# Side-chain changes in a minibinder against RlpA

The target was RlpA, a probable endolytic peptidoglycan transglycosylase from bacteria. The site combined an aromatic-rich patch and its neighboring loops with a stretch of strand bordered by arginines. A 64-residue helical minibinder lay across both. All structures and outcomes described here were computed, and none was measured experimentally.

Target sequence: MSVPPSHRRPPALRSLVLLLGMAALAGCRTLGPPLPPEPPPAEGWSEEGIASWYGHPFHGRTTASGERYDMEAMTAAHQTLPFGTVLHVRNLENGLSTRVRINDRGPFVGGRILDLSRRAAREIDMIGPGTAPVRITVVESPAPVRCWHVQTGAFRDADNAHRREDQLRGLGWPVATVRGSDGVSRVFVGPYETRQEGDRAAERLDGLLMAC

Starting binder: MEKLIKYFLKIAKPFFPNEEVAKEVEKEYRETIRKAEEAGKPLTFLMAEFAFLDVYDEVMKRNR

Structure prediction before any mutation:
């Protein structure tokens, strides 16, 4: 077995942040969504818990990774695994398995570990029940993240996004606004080459650190 | 979840016309999230953002 247990938790600094803003805790925010472990869990890492799935009303909306949710793609949301992680997902009630790639954050409701795309949920026969106990196993880790940015606004009203962008630029932040095909303009500060740089910006802005 | 709720409320705060509207948005958004939790629905980042934008738009329209 080549997978060491060293991926059990991020460094103590990061693991005690519970929301895993990481770092010396004095400099990193604990208030945003959980950040991925650093380094990511090795192949073979496994977790059991309850999965659910999300359906058609969200099709075409932008996930936390910036990718559009496609209910027919084999994707899922996880609280902390890096975007691009490929999981083997086994439904423990019926023994059916599938593979998904992480492209979103969540679930943010206690007691659940994974939210599957509709297609992935169908592949393991859990559409009707709505939830299932699963075992997830990392089968492929993504390349290390080398681009970070901080989401500091999301607006359907493009004028609001531009006002936020102008405000941040006036304060000296590197900022850009991206209009998604979902009709939402999102304001990002960055990009930064390291997670540490991104964490500092996210803390100062009360923003959401994301991989680019 | 509380941290994500606070994020959305904070980024929208400068665009509320007054504190009463801001409190209305917060109340309705928290209720939306509570109902989703009680119904056992997944609450991903995508869903939380989408729900916030809907609540924001709805309340802002009522207070124009």
């Amino acid at each position: 077995m080549s997978v060491p247990p060293s991926h059990r938790r991020p460094p103590a600094l990061r693991s005690l942040v519970l929301l895993l803003g990481m770092a010396a805790l004095a400099g990193c925010r604990t208030l945003g969504p959980p950040l991925p472990p650093e380094p990511p869990p090795a192949e073979g890492w496994s977790e059991e818990g309850i999965a659910s799935w999300y359906g058609h009303p969200f099709h075409g909306r932008t996930t936390a990774s910036g990718e559009r949710y496609d209910m027919e793609a084999m994707t899922a949301a996880h609280q902390t695994l890096p975007f691009g992680t490929v999981l083997h997902v086994r439904n423990l009630e019926n023994g059916l398995s599938t593979r998904v790639r992480i492209n979103d954050r969540g679930p943010f409701v206690g007691g659940r570990i994974l939210d599957l795309s509709r297609r992935a949920a169908r592949e393991i026969d859990m559409i009707g029940p709505g939830t299932a106990p699963v075992r997830i196993t990392v089968v492929e880790s993504p390349a290390p993240v080398r681009c970070w940015h901080v989401q500091t606004g999301a607006f359907r009203d493009a004028d609001n996004a531009h006002r936020r962008e102008d405000q941040l630029r006036g304060l000296g932040w590197p900022v850009a606004t991206v209009r998604g095909s979902d009709g939402v303009s999102r304001v990002f500060v960055g990009p930064y080459e390291t997670r540490q740089e991104g964490d500092r910006a996210a803390e100062r802005l009360d923003g959401l650190l994301m991989a680019c | 979840m509380e941290k994500l709720i606070k994020y959305f409320l904070k980024i929208a705060k400068p665009f509320f016309p007054n504190e009463e509207v801001a409190k209305e948005v917060e109340k309705e958004y928290r209720e939306t999230i509570r109902k989703a939790e009680e119904a056992g629905k997944p609450l991903t980042f995508l869903m939380a953002e989408f729900a916030f934008l809907d609540v924001y738009d709805e309340v802002m329209k009522r207070n124009r």

Each step changed the binder and was compared with the reference, the best design up to that point, initially the starting binder.

## The loop before helix 3 and the flanking charges

Step 1 changed lysine 41 to glutamate, threonine 44 to serine and phenylalanine 45 to tyrosine. One would expect this variant to bind more weakly than the reference. Ser44 kept target Tyr54 but lost the packing against Ala77 and Asp115. Tyr45 lost target Phe108 and Met210 and hydrogen-bonded to Gln151, while binder Glu49 lost its own bond to that residue. A new backbone hydrogen bond from Glu41 to target Arg112 apparently did not compensate.

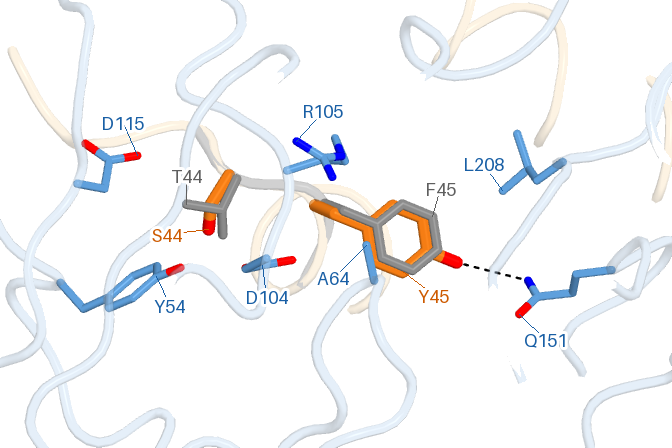
Phenylalanine 45 to tyrosine and threonine 44 to serine near target Tyr54, Ala64, Asp115 and Gln151, with old side chains gray, new ones orange and target residues blue. The close-ups each come from a single predicted structure, whose polar contacts are dashed; a bond that most other predictions lack is treated as absent in the text.

Step 2 changed lysine 3 to glutamate, which was predicted to make a far poorer binder. Lys3, in helix 1, had packed against target Leu31, and the variant could not be placed reliably on the target. That contact alone did not explain so large an effect.

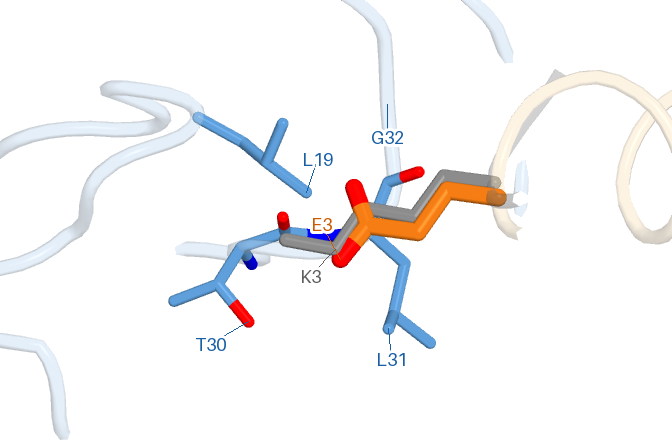
Lysine 3 to glutamate near target Thr30, Leu31 and Gly32, with the variant laid onto the reference pose.

In step 3, with aspartate 54 changed to alanine, the modelled binder held the target much less avidly. Asp54, in helix 3, had formed a salt bridge with target Arg156, which a methyl side chain cannot do. No dependable binding mode emerged, suggesting that this charge pair helped position the helix.

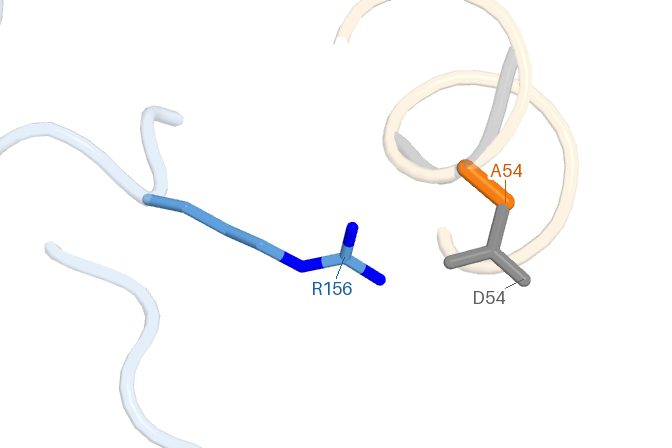
Aspartate 54 to alanine beside target Arg156.

## Packing along the helices and loop

Step 4 changed phenylalanine 15 to tyrosine, proline 42 to leucine and leucine 43 to histidine. Binding was expected to be far weaker, and the variant's placement was uncertain. Phe15 had rested on target Phe155, Asn160 and Arg163. In the loop, Pro42 had contacted target Tyr54 and Asp115, while Leu43 touched Val109 and paired its backbone with Phe108. Losing proline's rigidity may have disturbed that pairing, but the changes were not tested separately.

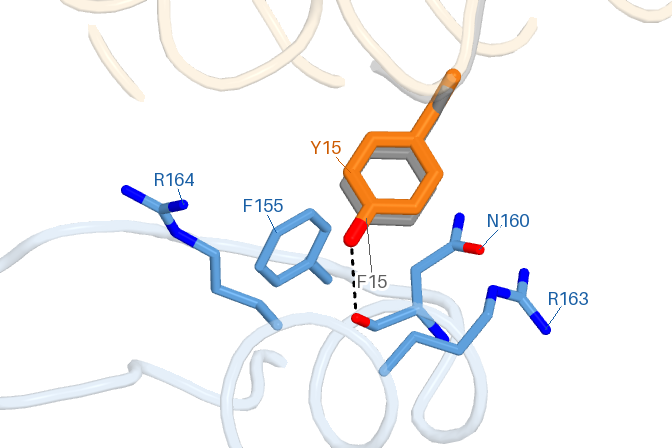
Phenylalanine 15 to tyrosine among target Phe155, Asn160, Arg163 and Arg164.

Step 5 changed glutamate 37 to leucine, methionine 47 to phenylalanine and glutamate 49 to aspartate. The prediction was a much poorer binder, without a well-defined complex. Glu37 had only grazed target Val109, and Met47 had packed against Phe58. Glu49 had hydrogen-bonded to target Gln151 and formed a salt bridge with Arg186, partners that a shorter aspartate might have struggled to reach.

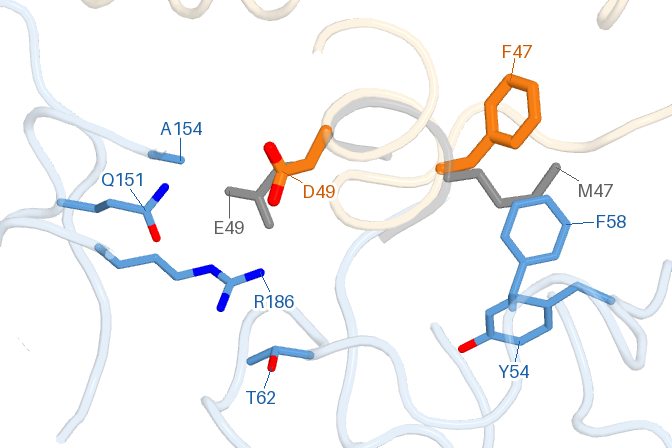
Glutamate 49 to aspartate and methionine 47 to phenylalanine near target Phe58, Gln151 and Arg186, with the variant laid onto the reference pose.

In step 6, with isoleucine 11 changed to methionine, phenylalanine 15 to lysine and phenylalanine 50 to tyrosine, computed avidity fell steeply. Ile11 had covered target Thr152 and Gly153, and Phe50 had lain against Phe58 and Arg61. Lysine would have replaced a ring with a positive charge near target Arg163, a plausible penalty, though no trustworthy structure was available to check it.

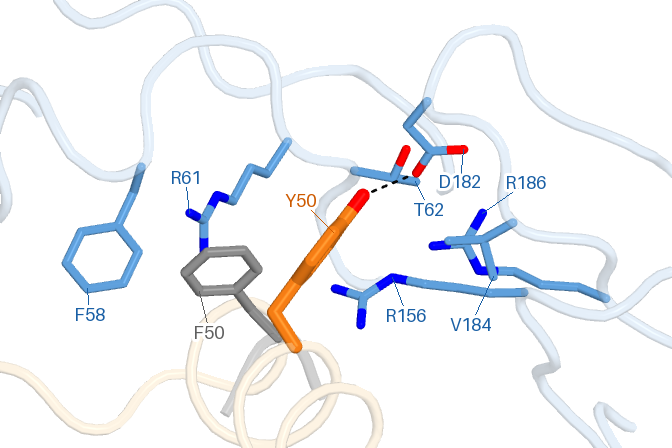
Phenylalanine 50 to tyrosine near target Phe58, Arg61, Arg156 and Val184.

Step 7 changed methionine 1 to leucine, leucine 43 to valine and leucine 53 to alanine. One would expect much weaker binding, and the model found no convincing arrangement. The original residues had packed against target Phe108, Val109, and Arg156 with Val184, respectively. Shortening residues 43 and 53 probably removed useful nonpolar surface.

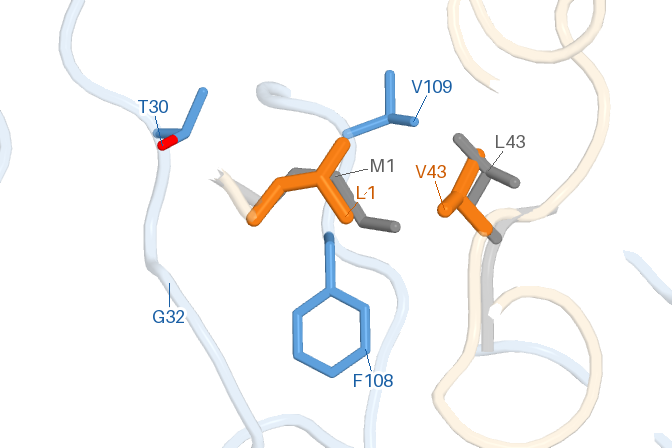
Leucine 43 to valine and methionine 1 to leucine near target Phe108 and Val109.

Step 8 changed leucine 4 to asparagine, which was predicted to leave a far poorer binder. Leu4 had packed against target Phe108 and Leu208, whereas Asn4 touched Leu31 in a shifted complex. Binder Met1 also left target Phe108, and hydrogen bonds from binder Tyr7 to Gln151 and Gly40 to Arg112 disappeared. A polar amide appeared ill suited to this hydrophobic patch.

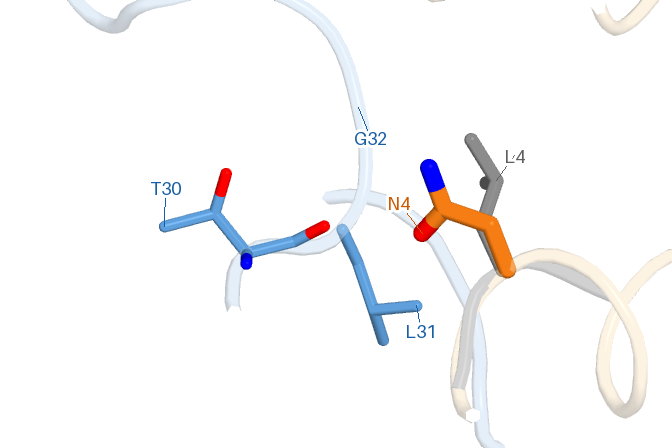
Leucine 4 to asparagine near target Thr30, Leu31 and Gly32, with the old binder laid onto the new pose.

In step 9, with phenylalanine 15 changed to tryptophan, phenylalanine 45 to tyrosine and leucine 53 to methionine, the modelled binder bound far less avidly and had no reliable position. Phe45 had occupied a pocket lined by target Thr63, Ala64, Phe108, Leu208 and Met210. Both aromatic replacements added bulk and a polar group at packed positions, but neither could be singled out.

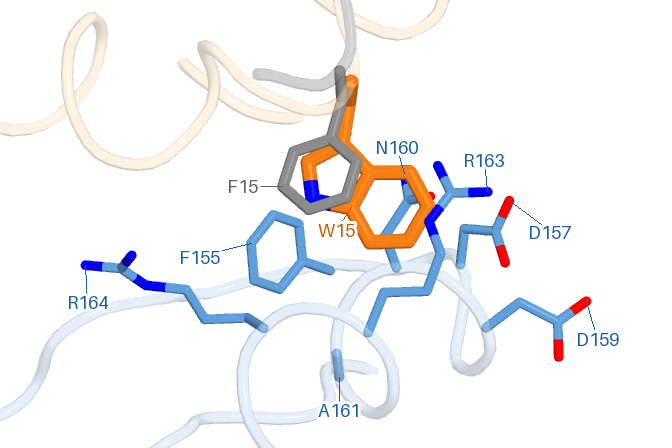
Phenylalanine 15 to tryptophan near target Phe155, Asn160 and Arg163, with the variant laid onto the reference pose.

Step 10 changed proline 42 to tyrosine, phenylalanine 50 to tryptophan and leucine 53 to alanine. Expected binding was much weaker, with the orientation unresolved. Larger rings may have crowded target Tyr54 and Phe58, while alanine offered Val184 little to pack against.

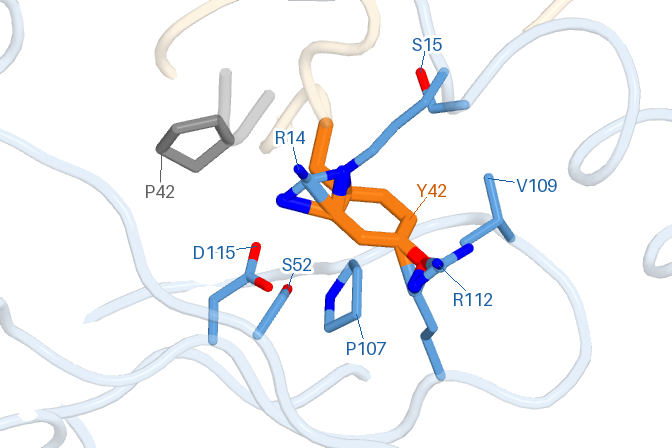
Proline 42 to tyrosine near target Ser52, Val109, Arg112 and Asp115.

## The target-facing side of helix 3

Step 11 changed leucine 46 to methionine. This was predicted to give a better binder, which became the reference. Met46 touched the same target residues as leucine had: Tyr54, Phe58, Arg61, Thr62, Thr63 and Tyr69. The contacts therefore did not explain the gain, although a flexible, unbranched chain may have fitted this aromatic pocket more closely.

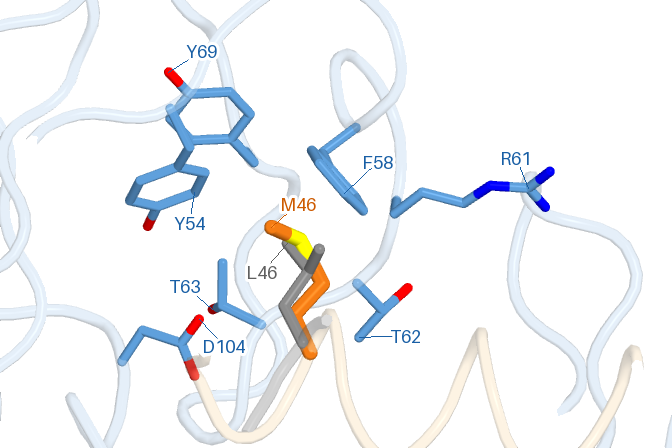
Leucine 46 to methionine among target Tyr54, Phe58, Arg61, Thr62, Thr63 and Tyr69.

In step 12, with aspartate 54 changed to phenylalanine, the modelled binder held the target less avidly. The salt bridge to target Arg156 gave way to a glancing contact, and binder Leu53 stopped packing against that arginine. Together with the alanine result, this suggested that the position needed its negative charge.

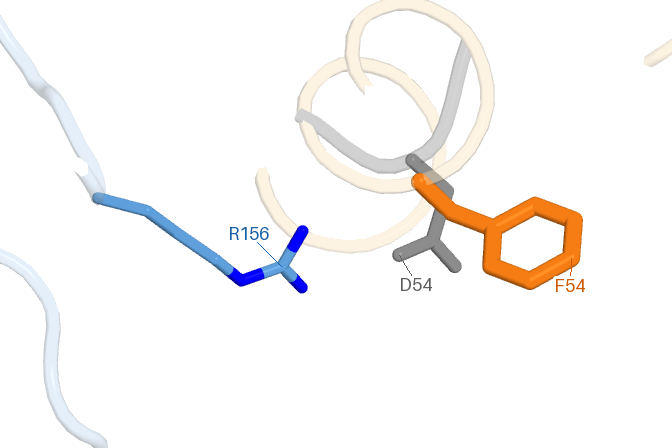
Aspartate 54 to phenylalanine beside target Arg156.

Step 13 changed phenylalanine 45 to methionine, and one would expect far weaker binding. Met45 kept the backbone hydrogen bond to target Arg105 but exchanged contact with Met210 for Phe108. Binder Phe50 also traded target Phe58 for Val184. In this background, the ring may have helped seat helix 3.

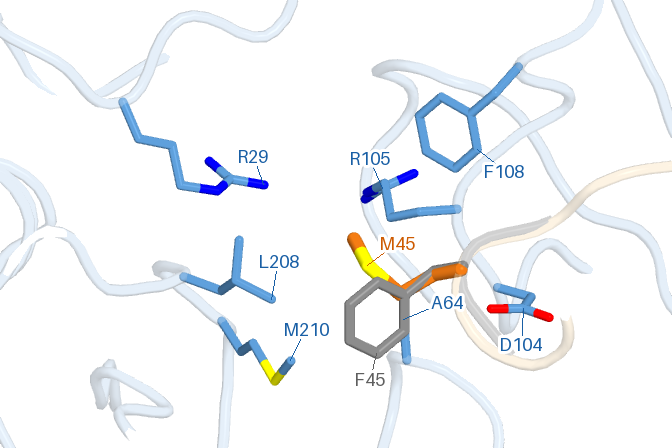
Phenylalanine 45 to methionine among target Ala64, Arg105, Phe108, Leu208 and Met210.

## Helices 1 and 3 around the target strand

Step 14 changed proline 14 to glutamate, leucine 53 to isoleucine and tyrosine 56 to phenylalanine. The predicted result was a better binder, and all three changes entered the reference. Pro14 had made no lasting contact, whereas Glu14 formed a salt bridge with target Arg164 and a backbone hydrogen bond with Gln167. Ile53 added packing against target Ala154 but lost the backbone bond to Arg156. Phe56 packed against target Phe155, where tyrosine had only brushed Asn160. The new charge pair and aromatic contact were both plausible contributors.

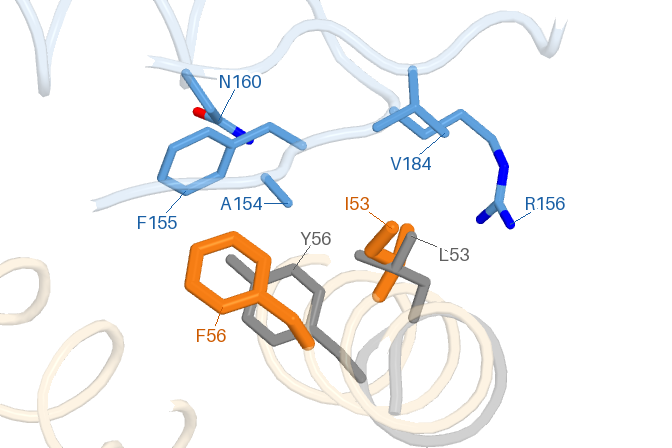
Leucine 53 to isoleucine and tyrosine 56 to phenylalanine near target Ala154, Phe155, Arg156 and Val184.

In step 15, with aspartate 57 changed to glutamate, computed avidity declined. Glu57 still touched target Arg156 but no longer formed a salt bridge with it. The charge was unchanged, so the extra methylene probably misplaced the carboxylate.

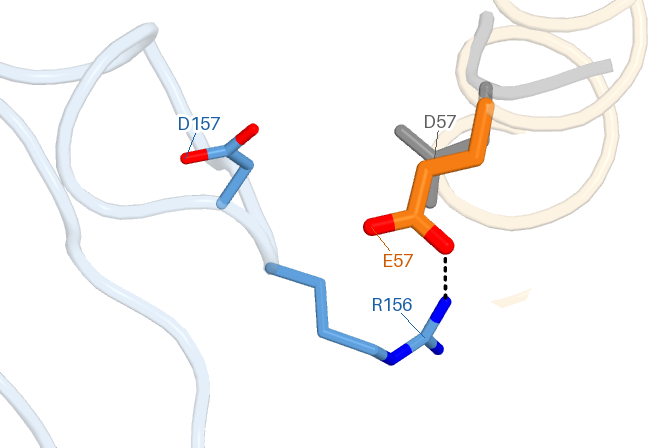
Aspartate 57 to glutamate beside target Arg156 and Asp157.

Step 16 changed isoleucine 11 to glutamine, phenylalanine 45 to methionine and isoleucine 53 to leucine. One would expect binding about as tight as that of the reference, which was retained. Gln11 gave up packing on target Thr152 and Gly153 but hydrogen-bonded to the backbone of Ala154. Leu53 restored the backbone bond to target Arg156, while Met45 traded Thr63 for packing on Arg105. Given step 13, gains at 11 or 53 may have offset a cost at 45, or methionine may have been better tolerated in this background.

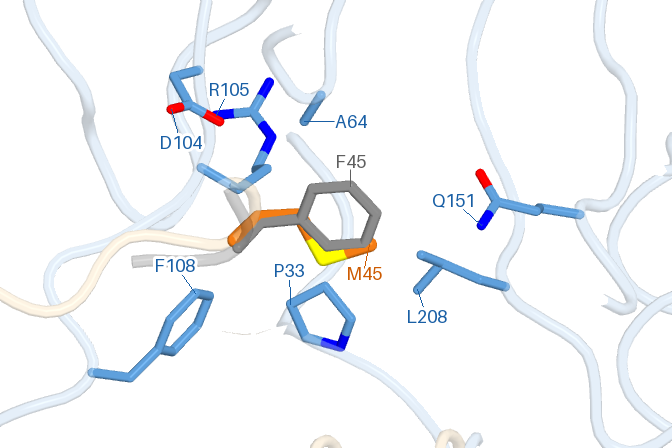
Phenylalanine 45 to methionine near target Ala64, Arg105, Phe108 and Leu208.

Step 17 changed isoleucine 11 to glutamine, alanine 48 to isoleucine and isoleucine 53 to leucine. It was predicted to yield a better binder and was carried forward. Gln11 and Leu53 made the same hydrogen bonds as in step 16. Ile48 reached target Phe108, where alanine had made no steady contact, and binder Tyr7 gained a bond to the backbone of target Gly153. The advantage over step 16 could have come from Ile48, from keeping Phe45, or from both.

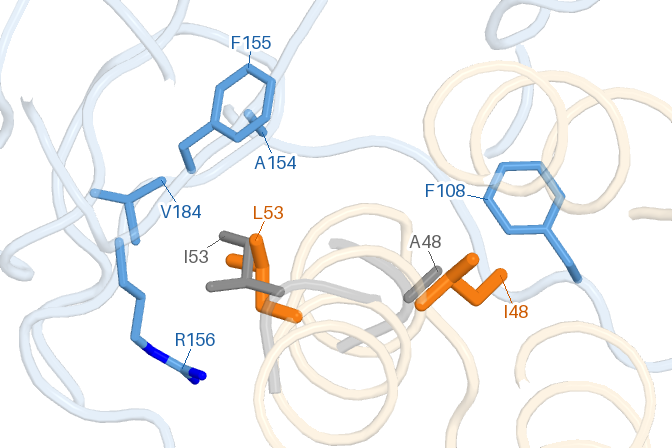
Isoleucine 53 to leucine and alanine 48 to isoleucine near target Phe108, Ala154, Arg156 and Val184.

## The complete interface

The step 17 design was the best overall, with a confidently modelled interface and far better predicted binding than the start. It carried Gln11, Glu14, Met46, Ile48 and Phe56, with position 53 back at leucine.

Final binder: MEKLIKYFLKQAKEFFPNEEVAKEVEKEYRETIRKAEEAGKPLTFMMIEFAFLDVFDEVMKRNR

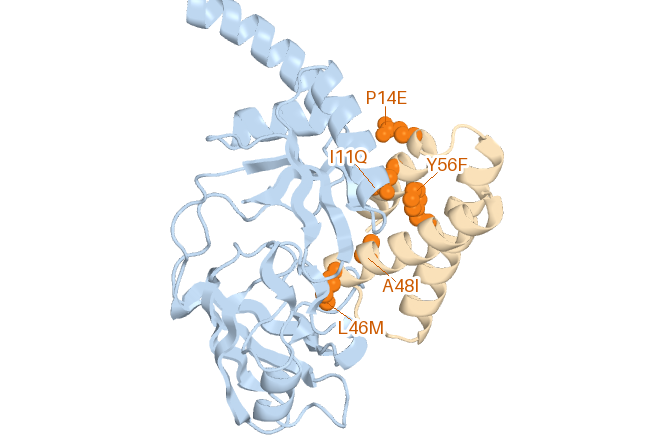
The whole final complex, with the target pale blue, the binder pale orange and side chains that differ from the start as orange spheres.

The predictions favored a hydrophobic core with binder Met46 in the pocket of target Tyr54, Phe58 and Tyr69, Phe45 against Ala64 and Leu208, and Leu4 against Phe108 and Leu208. They also favored aspartates at binder positions 54 and 57 facing target Arg156, and retention of Lys3, for reasons that remained unclear.

Other preferences rested on combined changes. These were binder Glu14 facing target Arg164, Glu49 reaching Gln151 and Arg186, and Gln11 bonding to the Ala154 backbone. Nonpolar packing came from binder Phe15 and Phe56 on target Phe155, Ile48 on Phe108, and leucine or isoleucine at 53 on Val184.

The predictions argued against a polar amide at position 4, a charge reversal at 3, an uncharged residue at 54, a longer acid at 57 and replacement of the ring at 45. Less conclusively, they disfavored alanine at 53 and changes to Phe15, Phe50 or the Pro42 to Thr44 loop.